Designing a minibinder against an AsnC family transcriptional regulator

The target is an AsnC family transcriptional regulator from Bacteroidota, or possibly one domain of it.

Target sequence: MDRYDSKILQLLVENARITGADIARKINLSLPAVTERLRKLDRSGYIEKYTIKVNRQQVNLQLMAFIQVWIDHTKSGSVKENLIVLNEVLECHHTAGDYDLLLKVLVKDTLALEELLVKKIKSIKAITRTNTTIILNTYKEEVNTKNFL

The binder is a helical miniprotein of 67 residues, starting from this sequence: SELERLILGMGQYLAILNGYTDPAGIEEFAESMLRALRRAHDLTPEQREYWRRAARQMIAMQRRRNQ

The target's site combines a helix bearing Thr110, Leu111, Glu114 and Leu117, a strand running from Arg129 to Ile134, and a loop holding Leu136, Asn137 and Tyr139. Its Gln62, Leu63, Asp109 and Lys122 also take part. Residues numbered above 100 are always the target's, and lower numbers are the binder's unless stated otherwise.

All structures and outcomes here are computed, and none has been checked by experiment. Each step makes two edits to the running best and is judged against it, so an outcome belongs to the pair.

Which direction does binding move with isoleucine in place of Leu14 and valine in place of Asp42?

Prediction: Downward. Leu14, in the first helix, rests against Ile134, while the loop residue Asp42 hydrogen-bonds to Asn137 and Tyr139. Valine's side chain cannot form those bonds, and isoleucine branches closer to the backbone, but the variant cannot be placed reliably, so the cause is uncertain. The starting design stays.

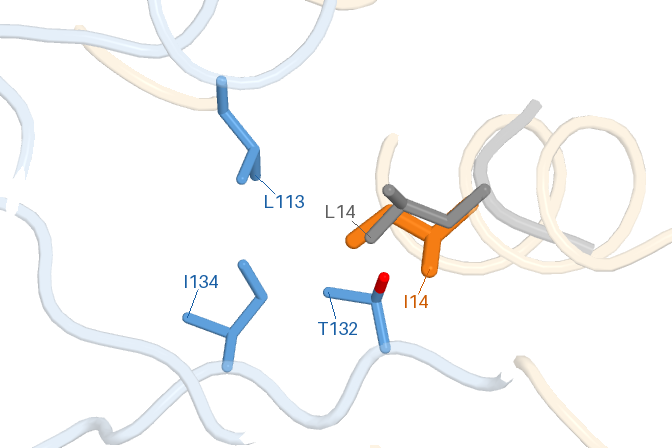
Isoleucine in place of Leu14 near Leu113, Thr132 and Ile134, with the old side chain gray, the new one orange and target residues blue. The close-ups each come from a single predicted structure, whose polar contacts are dashed; only those that persist from model to model count as bonds in the text.

What do alanine in place of Leu17 and isoleucine in place of Ala54 do to the strength of the complex?

Prediction: They weaken it. Leu17 lies against Glu114, and the backbone of Ala54, in the third helix, bonds to Thr110. Trimming one may remove packing and enlarging the other may crowd a close approach, though no dependable structure shows this. Neither edit is kept.

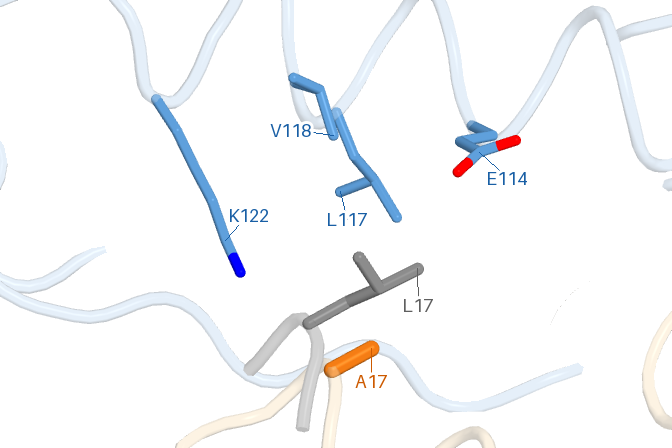
Alanine in place of Leu17, with the target's Glu114, Leu117, Val118 and Lys122.

What is the binding outcome of aspartate in place of Asn18 and isoleucine in place of Asp42?

Prediction: Improved binding. Asp18, in the first helix, keeps asparagine's hydrogen bonds to Thr132 and adds one to Thr130. Its backbone takes over the Lys122 bond from Leu17, and Tyr20 picks up Asn131. Ile42 gives up the bonds to Asn137 and Tyr139, so a carboxylate well matched to two threonine hydroxyls seems the likelier source of the gain. Both edits enter the running best.

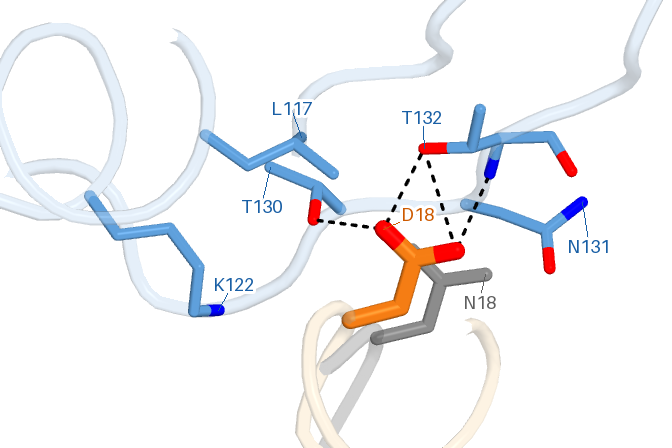
Aspartate in place of Asn18, with the target's Leu117, Lys122, Thr130, Asn131 and Thr132.

Which way does binding move with arginine in place of Phe29 and tryptophan in place of Gln57?

Prediction: Sharply downward. Phe29, in the second helix, only grazes the target's strand, while Gln57 hydrogen-bonds to Thr110 and the Leu111 backbone. Arginine might disturb the binder's fold, and tryptophan might not fit where glutamine does, but the variant's position is too uncertain to tell. Both are dropped.

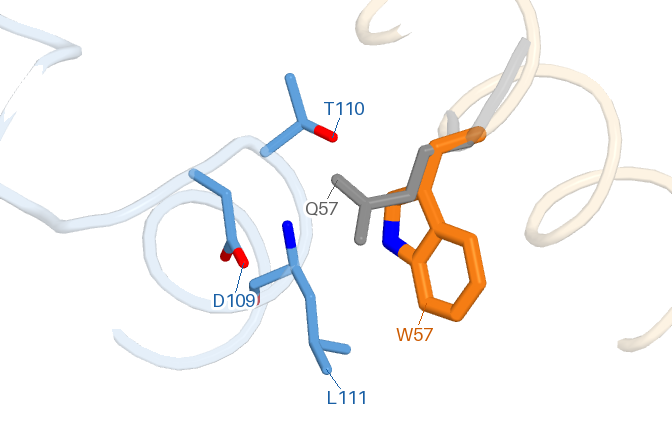
Tryptophan in place of Gln57, beside the target's Asp109, Thr110 and Leu111.

What do arginine in place of Leu43 and isoleucine in place of Arg65 do to the complex?

Prediction: They weaken it. Ile65 cannot keep the third helix's salt bridge to Glu114, and Arg43 loses leucine's faint contact with Asn137. Leu37 and His41 gain contacts on the target's loop, apparently too little to make up for the lost charge pair. The running best stands.

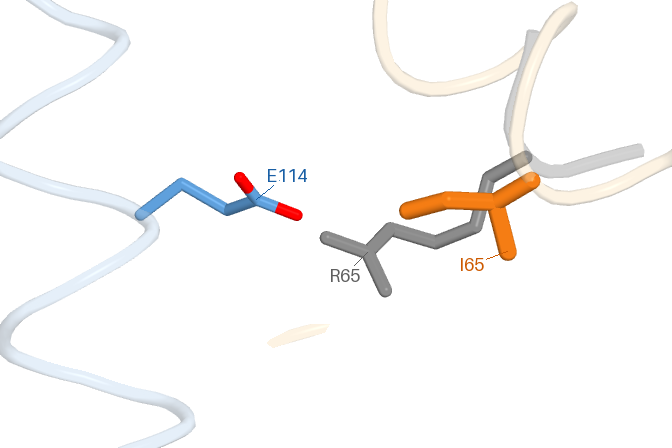
Isoleucine in place of Arg65, beside the target's Glu114.

How does binding fare with phenylalanine in place of both Met10 and Leu37?

Prediction: It improves. Neither old side chain touches the target consistently. Phe10 now reaches from the first helix to Thr110 and Ile134, and Phe37 from the second to Leu136. The broad rings plausibly cover nonpolar surface that was left open, although Met61 slips off Glu114. Both edits are carried forward.

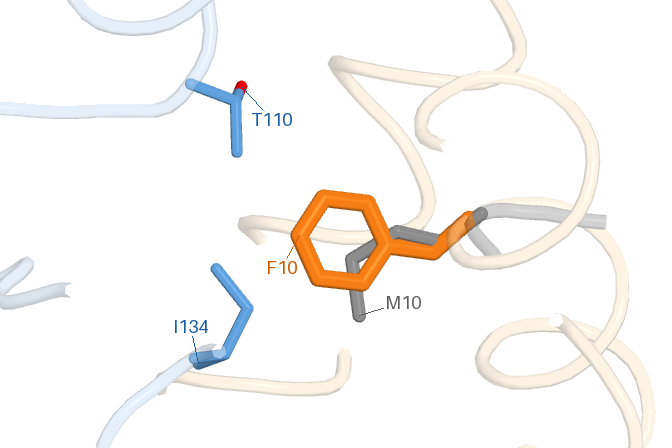
Phenylalanine in place of Met10, with the target's Thr110 and Ile134.

Which direction does binding take with valine in place of Phe37 and threonine in place of Gln47?

Prediction: Steeply downward. Val37 still meets Leu136, while Thr47 loses glutamine's light touch on that loop. Elsewhere, Leu17 leaves Leu117 and Trp51 leaves Ile134. Both new residues are beta-branched and may unsettle their helices, since the local contacts hardly explain so large a fall. Neither is retained.

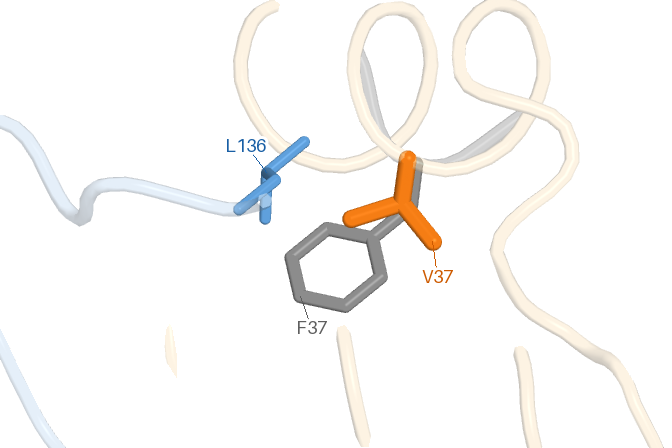
Valine in place of Phe37, beside the target's Leu136.

What do glutamate in place of Asp18 and methionine in place of Tyr50 do to the strength of the complex?

Prediction: They weaken it greatly. Glu18 still bonds to Thr130 and Thr132 but loses the links to Lys122 and the Thr132 backbone, and Tyr20 releases Asn131. Met50 lies against the target's Gln62 as tyrosine does. The longer acid may push the binder off the strand, though losing the ring could matter too. The pair is discarded.

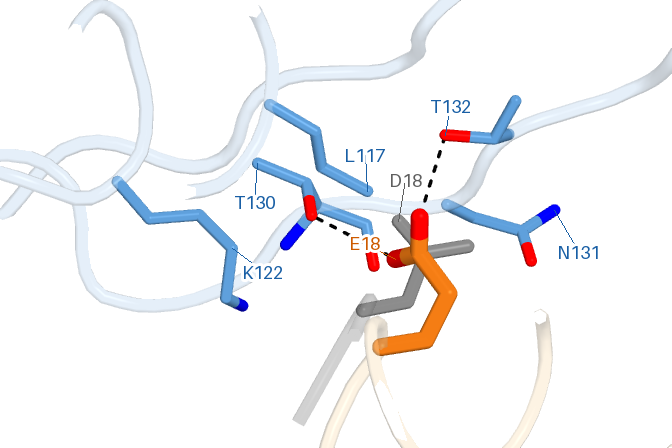
Glutamate in place of Asp18, with the target's Leu117, Lys122 and Thr130 to Thr132.

What is the binding outcome of glutamate in place of Phe10 and phenylalanine in place of Asp18?

Prediction: Severely impaired binding. No trustworthy arrangement of the complex emerges. Judging from the old contacts, Glu10 would bring a charge to nonpolar Ile134, and Phe18 would offer the strand's threonines a ring unable to replace aspartate's hydrogen bonds. The running best is unchanged.

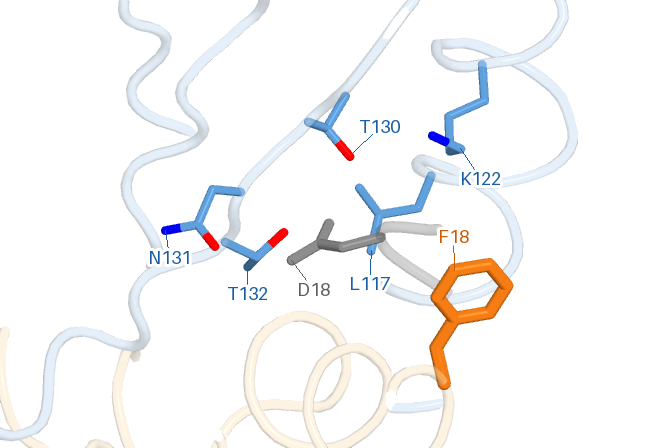
Phenylalanine in place of Asp18, laid onto the earlier design's pose, with the target's Leu117, Lys122 and Thr130 to Thr132.

Which way does binding move with histidine in place of both Phe10 and Leu43?

Prediction: Far downward. His10 only brushes Thr110 and Ile134, where phenylalanine sits snugly, and His43 loses a marginal contact with Leu136. The Asp18 backbone also parts from Lys122. A smaller, more polar ring seems a poor substitute at position 10, and both edits are set aside.

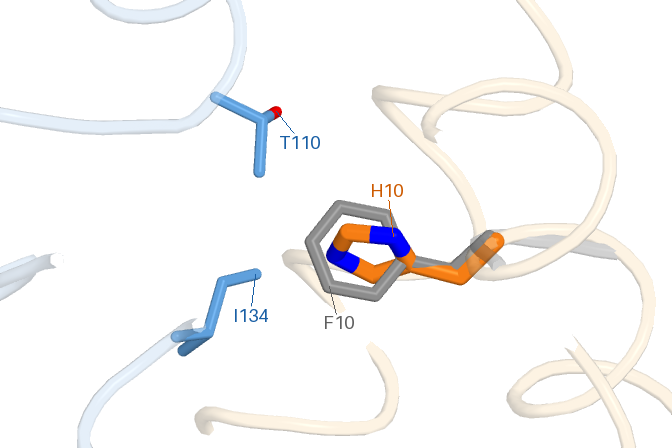
Histidine in place of Phe10, with the target's Thr110 and Ile134.

What do tryptophan in place of Tyr50 and serine in place of Ala54 do to the complex?

Prediction: They strengthen it. Tyrosine rests only on the target's Gln62, whereas the larger Trp50 also covers its Leu63 and Asp109. Ser54 turns a glancing contact with Thr110 into hydrogen bonds, probably because a hydroxyl is small enough for this close approach. Trp51 shifts from Leu136 to the target's Leu63. Both edits join the running best.

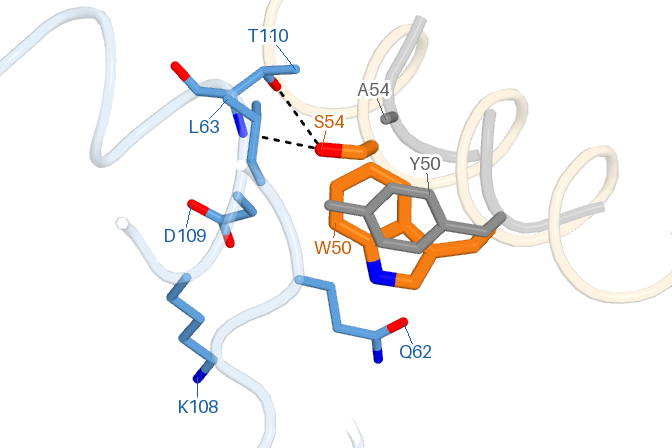
Tryptophan in place of Tyr50 and serine in place of Ala54, with the target's Gln62, Leu63 and Lys108 to Thr110.

How does binding fare with aspartate in place of Ile42 and leucine in place of Met61?

Prediction: It improves. Asp42 trades isoleucine's packing against Leu136 for the original side-chain bonds to Asn137 and Tyr139, and Trp51 regains Leu136. Leu61 keeps methionine's contact with Leu111 and adds Glu114. Both are kept, and the result hints that Ile42 was a passenger when it arrived with Asp18.

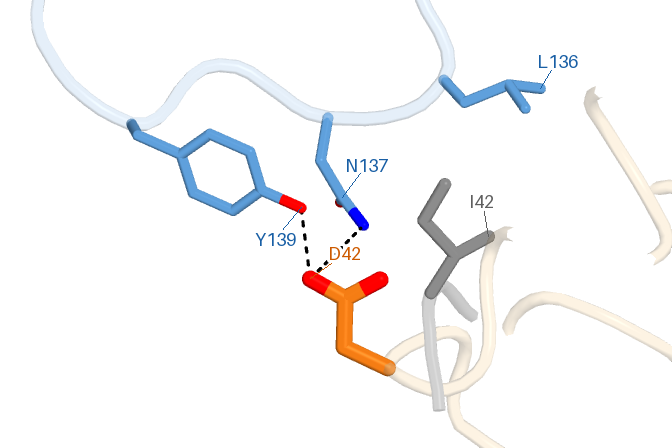
Aspartate in place of Ile42, with the target's Leu136, Asn137 and Tyr139.

Which direction does binding move with methionine in place of Leu43 and alanine in place of Gln47?

Prediction: Downward. Position 43 remains at the fringe of the interface. Gln47, in the third helix, by now hydrogen-bonds to Asn137, which alanine's methyl group cannot do. That loss, along with Trp51 leaving Leu136, may loosen the hold on the target's loop. Neither edit stays.

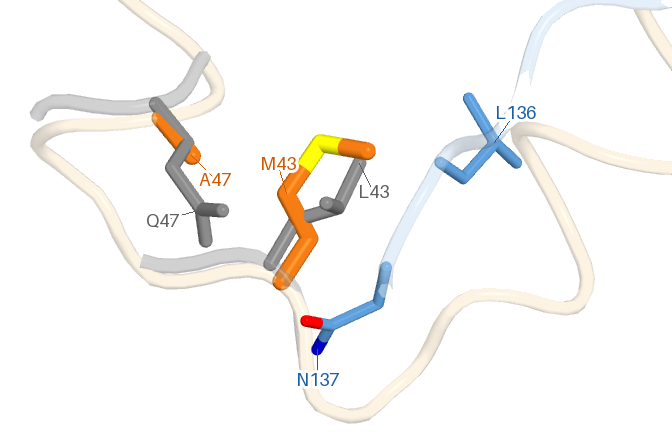
Methionine in place of Leu43 and alanine in place of Gln47, near the target's Leu136 and Asn137.

What does tyrosine in place of both Asp18 and Gln57 do to the strength of the complex?

Prediction: It weakens it severely. Asp18 fits closely against the strand, and Gln57 leans on Leu111. Bulky rings may be hard to accommodate at either spot, but the variant has no reliable placement to confirm it. The running best holds.

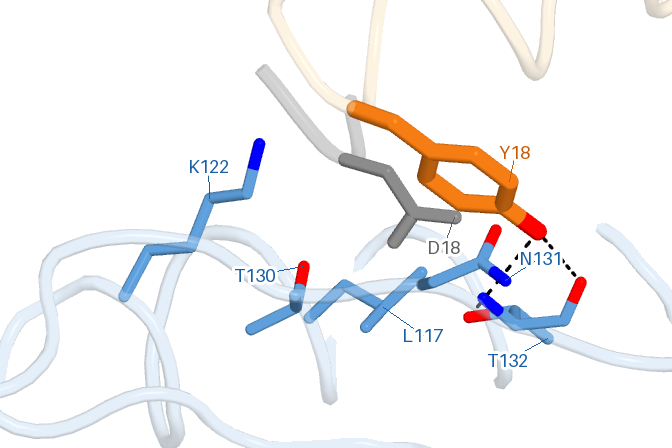
Tyrosine in place of Asp18, with the target's Leu117, Lys122 and Thr130 to Thr132.

What is the binding outcome of histidine in place of Leu17 and lysine in place of Leu61?

Prediction: Essentially unchanged binding. His17 retains the contacts with Glu114 and Leu117 and adds Val118. Lys61 still lies along Leu111 and forms a salt bridge to Glu114, but Tyr13 and Met58 lose that glutamate. Gains and losses appear to cancel, and the leucines remain.

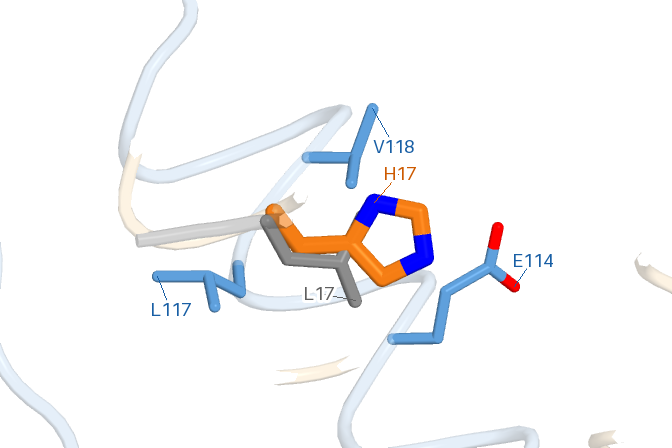
Histidine in place of Leu17, with the target's Glu114, Leu117 and Val118.

Which way does binding go with methionine in place of Leu14 and alanine in place of Tyr20?

Prediction: Downward. Met14 stays on Thr132 but exchanges Ile134 for Leu113, and Ala20, in a loop, cannot supply tyrosine's bond to Asn131. Leu17 and Asp18 also lose Leu117 and Lys122 respectively, suggesting a less well seated first helix. Both edits are dropped.

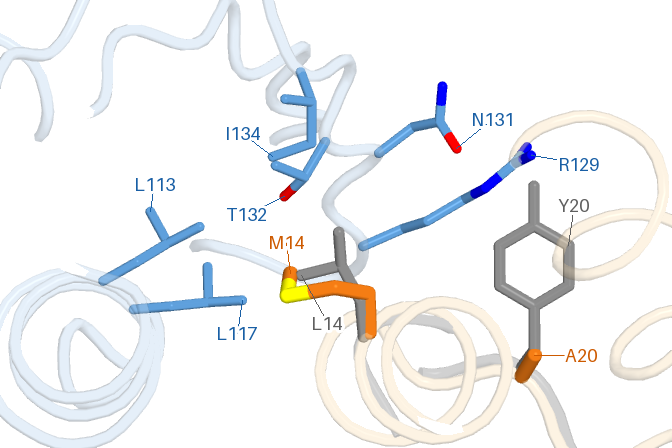
Methionine in place of Leu14 and alanine in place of Tyr20, with the target's Leu113, Leu117, Arg129, Asn131, Thr132 and Ile134.

What do asparagine in place of Asp18 and lysine in place of Tyr20 do to the complex?

Prediction: They weaken it greatly. Asn18 bonds to Asn131 and the Thr132 backbone but misses both threonine hydroxyls, and Lys20 finds no lasting partner after the loss of Asn131. Leu17 also comes off the target's helix. The neutral amide seems unable to reproduce the carboxylate's network, though tyrosine's removal may share the blame. Neither is adopted.

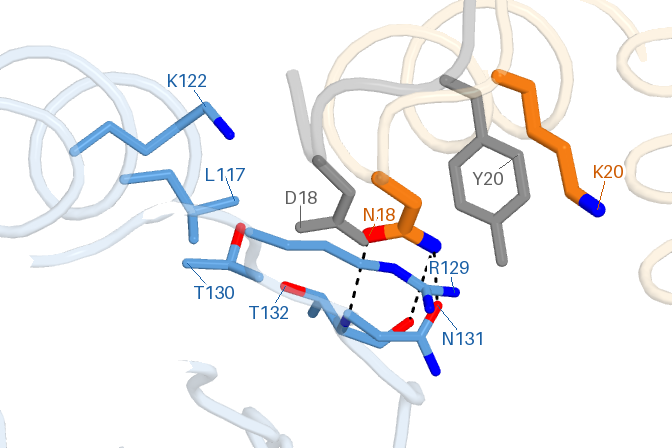
Asparagine in place of Asp18 and lysine in place of Tyr20, with the target's Leu117, Lys122 and Arg129 to Thr132.

How does binding fare with phenylalanine in place of Tyr13 and tyrosine in place of Phe37?

Prediction: It is badly impaired. Without its hydroxyl, position 13 loses both its hydrogen bond and its packing with Glu114, and Met58 and Leu61 lose that residue too. Either ring at position 37 only skims Leu136. Tyr13 may hold the glutamate in place for its other partners, although Tyr37 could also strain the binder. The running best stays.

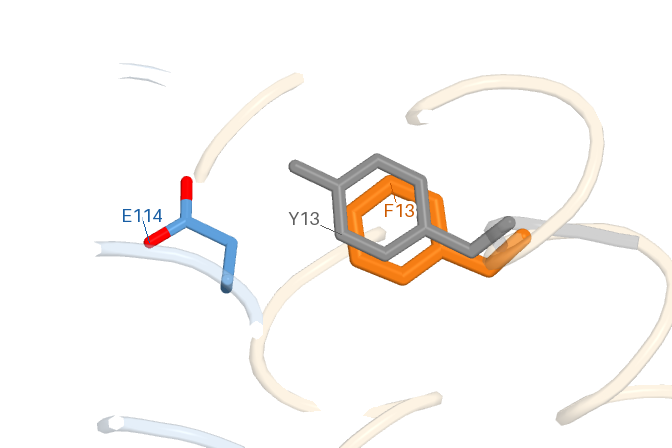
Phenylalanine in place of Tyr13, beside the target's Glu114.

Which direction does binding move with methionine in place of Phe10 and serine in place of Asp18?

Prediction: Sharply downward. Met10 reaches Ile134 but not Thr110, and Ser18 bonds only to the Thr130 backbone, probably being too short to span aspartate's partners. Leu14 and Leu17 lose packing as well. Neither edit is kept.

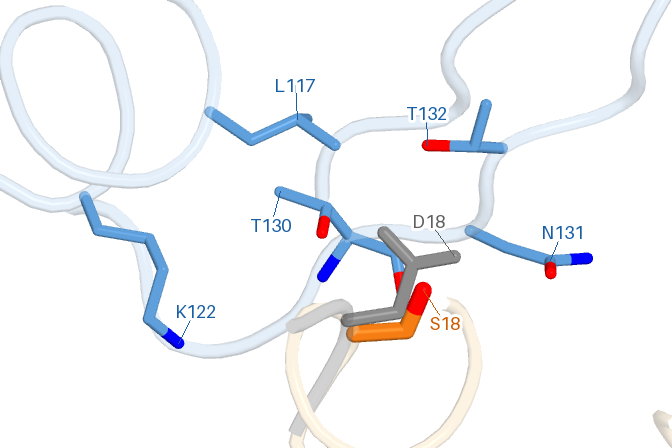
Serine in place of Asp18, with the target's Leu117, Lys122 and Thr130 to Thr132.

Which design is best overall?

It carries Phe10, Asp18, Phe37, Trp50, Ser54 and Leu61, with Asp42 restored. Its interface is modelled with confidence, and its predicted binding is far better than that of the start.

Final sequence: SELERLILGFGQYLAILDGYTDPAGIEEFAESMLRAFRRAHDLTPEQREWWRRSARQMIALQRRRNQ

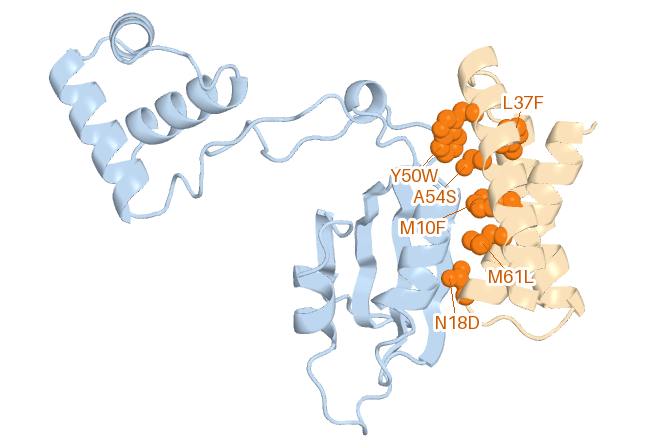
The whole final complex, with the target pale blue, the binder pale orange and side chains that differ from the start as orange spheres.

What does this target want from a binder?

Along the target's strand, the predictions favor a short carboxylate at binder position 18, facing Thr130 and Thr132, with Tyr20 bonding to Asn131 and nonpolar Phe10 and Leu14 covering Ile134. Around Glu114 they favor a hydrogen bond from Tyr13, a positive charge from Arg65 and packing from Leu17, Met58 and Leu61, though histidine at 17 with lysine at 61 is tolerated.

They also favor large rings at 50 and 51 over the target's Leu63, a small hydroxyl at 54 beside Thr110, and glutamine at 57 against Leu111. At the target's loop, the preferred set is Phe37 near Leu136, with polar Asp42 and Gln47 bonding to Asn137.

Because edits come in pairs, each single-position lesson is an inference. With that caution, the predictions argue against lengthening, shrinking or neutralising Asp18, putting polar residues at 10, adding bulky side chains at 54 or 57, and removing the polar groups of Tyr13, Tyr20, Gln47 or Arg65.